# Mutating a minibinder against a bacterial antitoxin protein

The target is an antitoxin Xre/MbcA/ParS-like toxin-binding domain-containing protein from Gammaproteobacteria.

Target sequence: MDAGSPISRRDFASRILESWGLETRPREGLLDKDENVLAVLSIYDSLHAIYEGDKDRASQWPGRPNRAFDGLRPLDAMLSGDIERVAKYLPYHVYNA

Starting binder: SLKGVFSSPDAYVEQEKADRKEVRELLKQGKIEEAKKFVDDLAKFYKKNGYPFRLADVLRRMIRRAEAAQ

Every structure and binding outcome here is a computed prediction, not a measurement.

## 1. G4D

The binder's Gly4, in a loop, grazes target Pro6 and Ile7. Does G4D change the binder's predicted hold? Yes, it holds far better in the model and becomes the current lead.

Asp4 only brushes the target's own Gly4, but binder Val13 now packs against target Lys55, and binder Tyr51 against target Leu41. Replacing a flexible glycine may help by settling the loop.

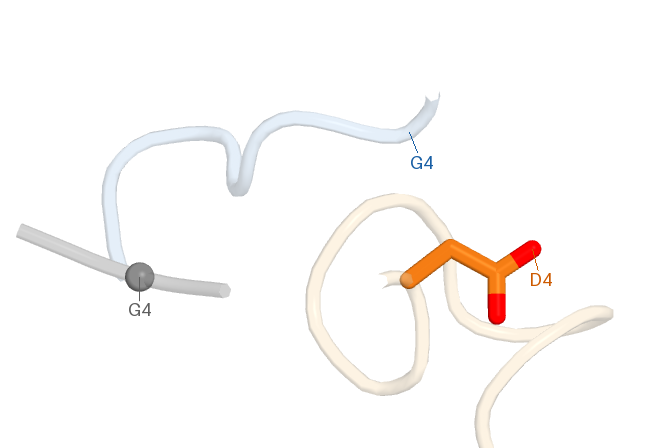
G4D near target Gly4, with the old binder laid onto the new pose, the old residue gray, the new one orange and the target blue. Here and below, any dashes link polar atoms that lie close in one sampled model; the text follows the consensus of the predictions, so the two can differ.

## 2. Y51P and R61E

The binder's loop residue Tyr51 rests against target Arg9, Phe12 and Leu41. Its Arg61, in helix 3, meets target Tyr95 and hydrogen-bonds to the backbone of target Val94. Is Y51P with R61E predicted to bind more strongly? No, it appears far weaker.

No reliable pose emerges. Losing the aromatic ring or reversing the charge could each be responsible.

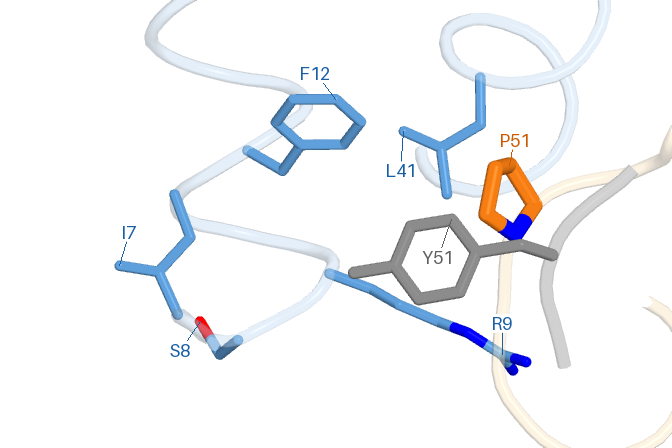
Y51P with target Ile7, Ser8, Arg9, Phe12 and Leu41.

## 3. R24M

Arg24, in the binder's helix 1, forms a salt bridge with target Glu52. What would you anticipate from R24M? The prediction is a decline.

Met24 finds no lasting contact, probably because a neutral side chain cannot replace the charge pairing.

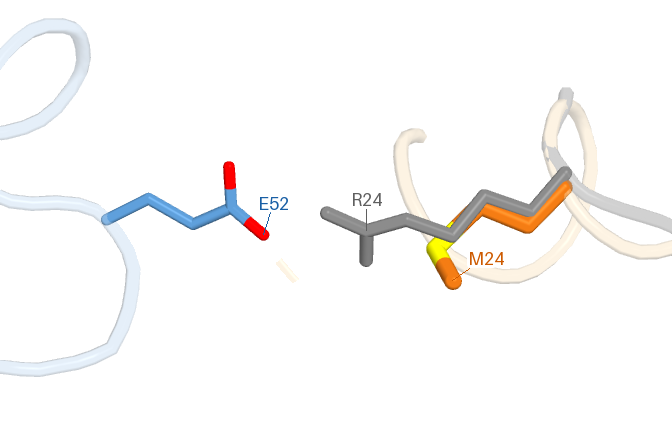
R24M with target Glu52.

## 4. V5A

The binder's loop residue Val5 lightly touches target Phe12. Does V5A retain less predicted affinity than the current lead? Yes, much less.

Ala5 keeps that light touch, while binder Arg20 loses a hydrogen bond to the backbone of target Ala49. The local contacts don't explain so large a drop.

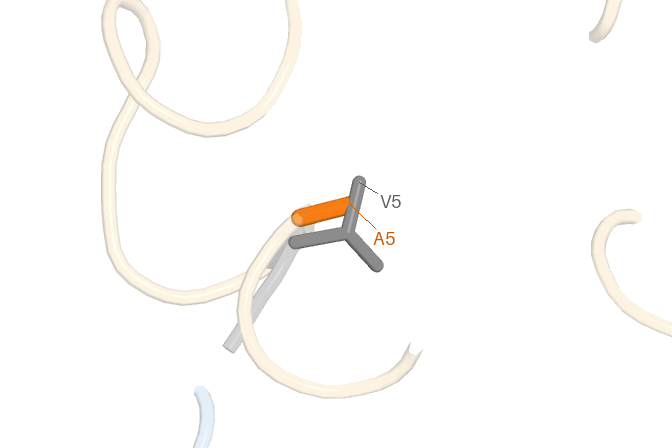
V5A, with no target residue close enough to draw.

## 5. R20A and G50R

Arg20, in the binder's helix 1, lies against target Glu52 and bonds to the backbone of target Ala49. The binder's loop residue Gly50 hydrogen-bonds through its backbone to target Arg9. How would you describe the impact of R20A with G50R? Negative, according to the model.

Ala20 loses contact, and binder Phe6 loses its backbone bond to target Ile7. Arg50 keeps the bond to target Arg9 and packs against it, bringing two positive charges together. Either mutation could hurt.

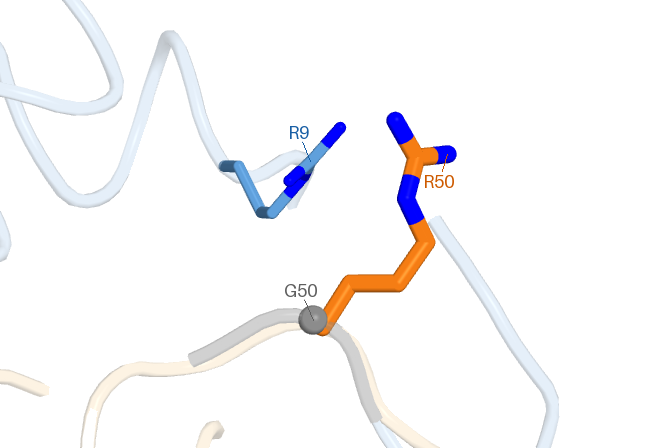
G50R with target Arg9.

## 6. R20N and R65E

Binder Arg20 contacts target Ala49 and Glu52, while Arg65, in the binder's helix 3, just reaches target Ala97. Does R20N with R65E match, exceed or fall short of the current lead? Its predicted binding falls far short.

Neither new residue keeps a steady contact. Asparagine is probably too short to stand in for arginine, though R65E may contribute.

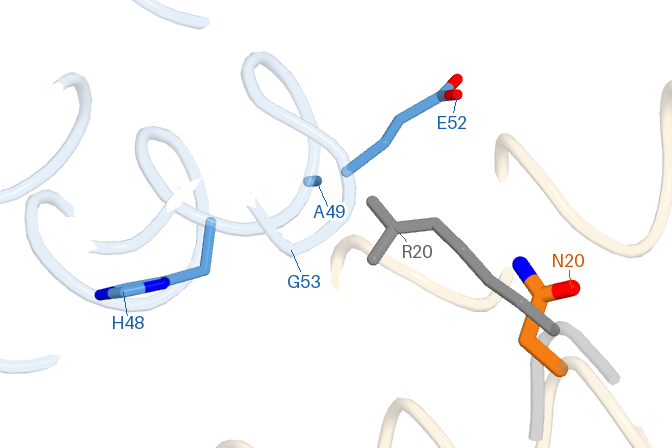
R20N with target His48, Ala49, Glu52 and Gly53.

## 7. P9I and D57E

Pro9, in the binder's helix 1, nestles among target Phe12, Arg15, Ile16 and Tyr44, with a backbone hydrogen bond to that tyrosine. Binder Asp57, in helix 3, skims target Val94. Does swapping in P9I and D57E alter the modelled hold? Yes, it loosens greatly.

Ile9 keeps the same neighbours but loses the bond, and binder Tyr12 and Val13 lose some packing. New contacts, including a hydrogen bond from Glu57 to target Tyr95, don't compensate. Helix 1 may sit less well, though neither mutation is tested alone.

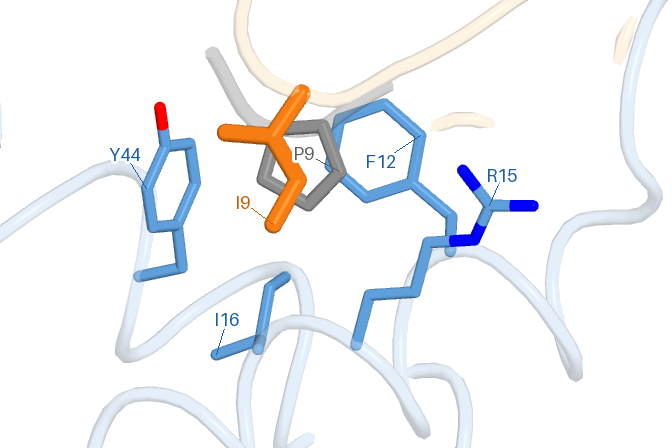
P9I with target Phe12, Arg15, Ile16 and Tyr44.

## 8. R20I

Here binder Arg20, which reaches target Ala49 and Glu52, changes alone. Is R20I predicted to bind more tightly? No, much more weakly.

Ile20 makes no stable contact, and packing against target Lys55 and Ser46 is lost elsewhere. Alanine, asparagine and isoleucine all lose touch here, suggesting that the site needs arginine's reach and charged tip.

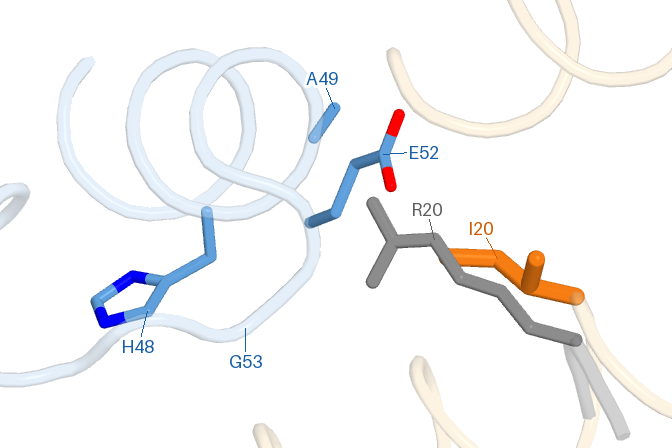
R20I with target His48, Ala49, Glu52 and Gly53.

## 9. D10Q

Asp10, in the binder's helix 1, makes a salt bridge with target Lys55. What would you expect from D10Q? A decline in computed binding.

Gln10 only grazes target Tyr44 and Lys55, and binder Val13 stops packing against that lysine. The negative charge probably helps hold the lysine in place.

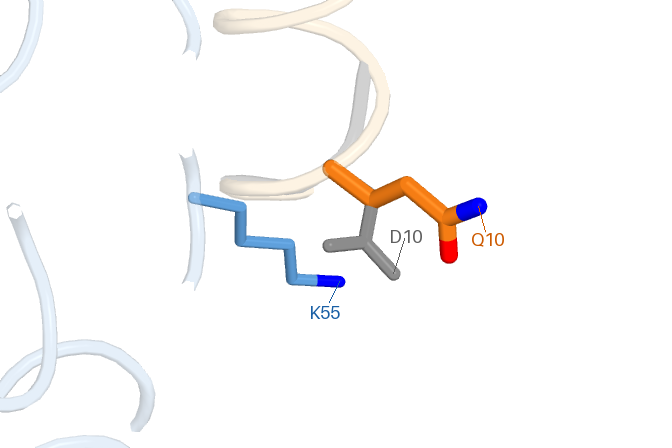
D10Q with target Lys55.

## 10. P52Y

The binder's loop residue Pro52 sits against target Leu41, Ser42 and Asp45. Does P52Y keep less predicted affinity than the current lead? Yes, far less.

The mutant cannot be placed with confidence. Tyrosine may be too bulky, or the loop may depend on proline's rigid backbone.

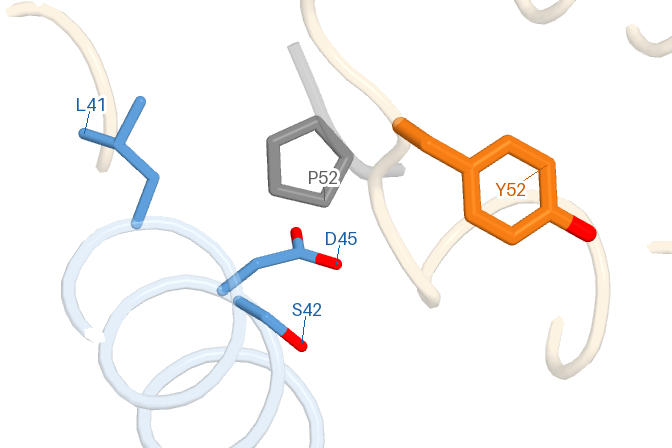
P52Y with target Leu41, Ser42 and Asp45.

## 11. D10P

Binder Asp10 pairs with target Lys55 in the current lead. What is the likely impact of D10P on binding? Strongly negative, the model predicts.

There is no dependable pose to inspect. Like glutamine, proline removes the charge, and it may also distort helix 1.

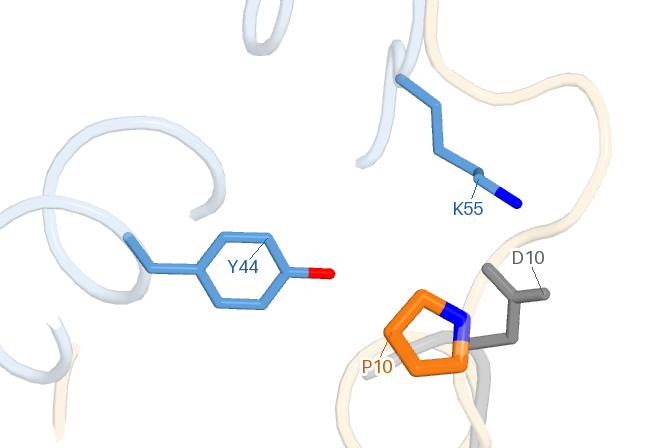
D10P laid onto the earlier design's pose, with target Tyr44 and Lys55.

## 12. V13F and P52V

Val13, in the binder's helix 1, packs against target Tyr44, His48 and Lys55, and binder Pro52 against target Leu41, Ser42 and Asp45. Does V13F with P52V equal, beat or trail the current lead? It trails by a wide margin in predicted binding.

No convincing complex forms. Phenylalanine may crowd valine's site, and a second setback without Pro52 fits a need for proline, but the effects can't be separated.

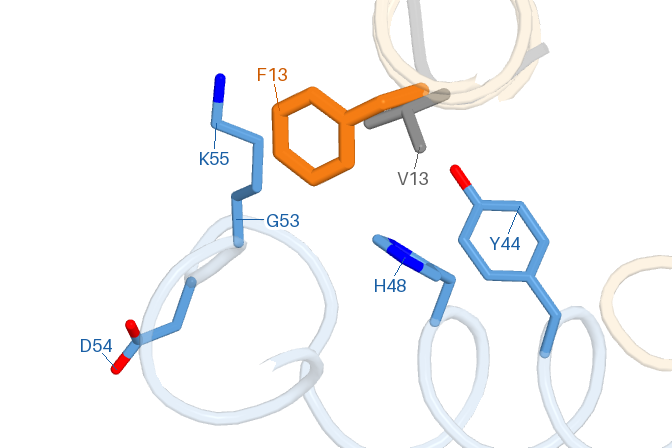
V13F with target Tyr44, His48, Gly53, Asp54 and Lys55.

## 13. R54N and L55A

In the binder's helix 3, Arg54 lies against target Asp45, Ser46 and Pro91, its backbone bonding to that aspartate. Neighbouring Leu55 brushes target Asp45 and Ala49. Does R54N with L55A change the predicted hold? Yes, it holds better, and this mutant becomes the current lead.

Asn54 keeps the backbone bond and adds hydrogen bonds to target Ser42 and Ser46. The backbone of Ala55 now bonds to target Asp45, while that of binder Phe53 lets go. A short amide plausibly suits the serines, although the credit belongs to the pair of mutations.

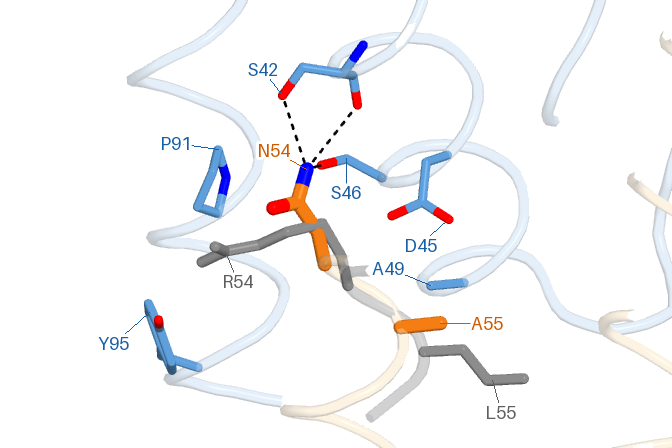
R54N and L55A with target Ser42, Asp45, Ser46, Ala49, Pro91 and Tyr95.

## 14. E16L

Glu16, in the binder's helix 1, sits near target Asp45, which is also negative. Is E16L predicted to bind more strongly? Yes, it appears stronger and takes over as the current lead.

Leu16 packs against target His48. The gain probably comes from trading charge repulsion for a nonpolar contact.

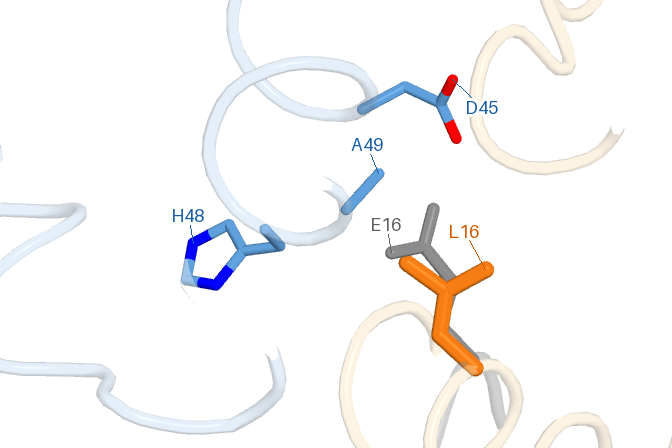
E16L with target Asp45, His48 and Ala49.

## 15. F53R

The binder's loop residue Phe53 makes only glancing contact with target Asp45. What would you anticipate from F53R? A steep decline in predicted binding.

Arg53 forms no salt bridge and hardly touches the aspartate, though binder Pro52 and Asn54 gain packing against it. These contacts don't account for the loss; perhaps phenylalanine supports the binder's own fold.

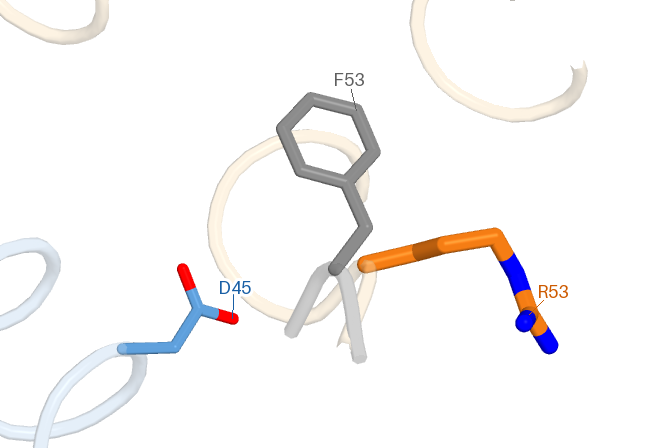
F53R with target Asp45.

## 16. Y51I and N54T

Binder Tyr51 rests against target Arg9, Phe12 and Leu41, while binder Asn54 bonds to target Ser42, Asp45 and Ser46. Does Y51I with N54T retain less affinity than the current lead? Yes, it is expected to retain much less.

The model finds no trustworthy pose. Isoleucine lacks the broad ring, and threonine may not reach both serines, so either could be the cause.

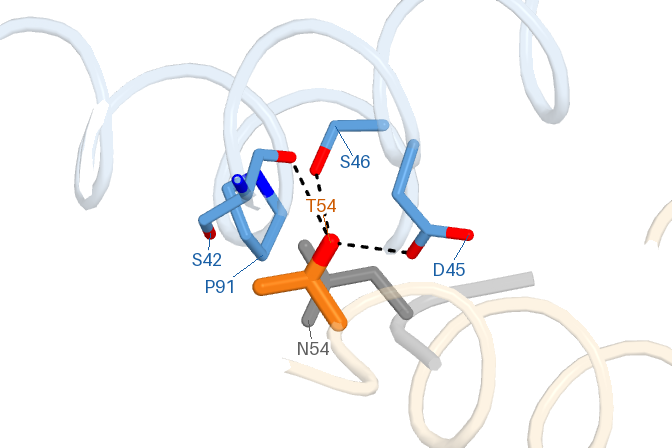
N54T with target Ser42, Asp45, Ser46 and Pro91.

## What this target wants from a binder

The best design is mutant 14, which carries G4D, E16L, R54N and L55A. It has a confidently modelled interface and is predicted to bind far better than the start.

Final sequence: SLKDVFSSPDAYVEQLKADRKEVRELLKQGKIEEAKKFVDDLAKFYKKNGYPFNAADVLRRMIRRAEAAQ

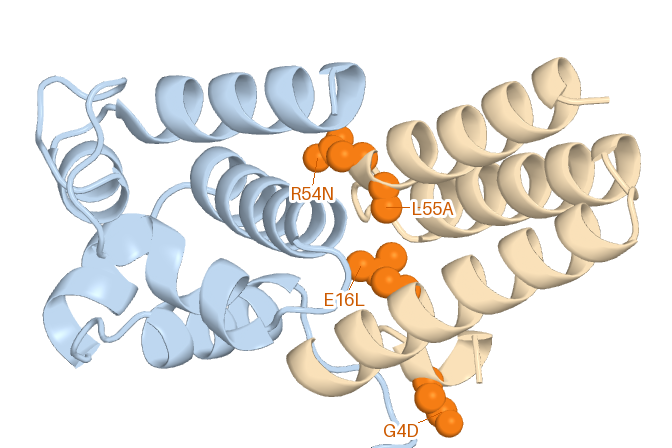
The final complex, with the target pale blue, the binder pale orange and the changed side chains as orange spheres.

Along the binder's helix 1, the predictions favor keeping Pro9, Tyr12 and Val13 against the surface around target Phe12 and Tyr44, with a nonpolar Leu16 against target His48. They also favor complementary charges: binder Asp10 for target Lys55, and the long binder Arg20 and Arg24 for target Glu52.

Further along the binder, the favored designs keep aromatic Tyr51 and rigid Pro52 against target Leu41. They pair a small Ala55 with Asn54, whose amide bonds to target Ser42 and Ser46. Near the binder's N-terminus, aspartate is preferred over glycine at position 4.

The predictions argue against placing an acid at binder position 16, beside target Asp45, neutralizing the salt bridges or replacing the interface prolines. They also caution against treating light contacts as free to change: binder Val5 and Phe53 scarcely meet the target, yet the mutation tried at each sharply lowers predicted binding.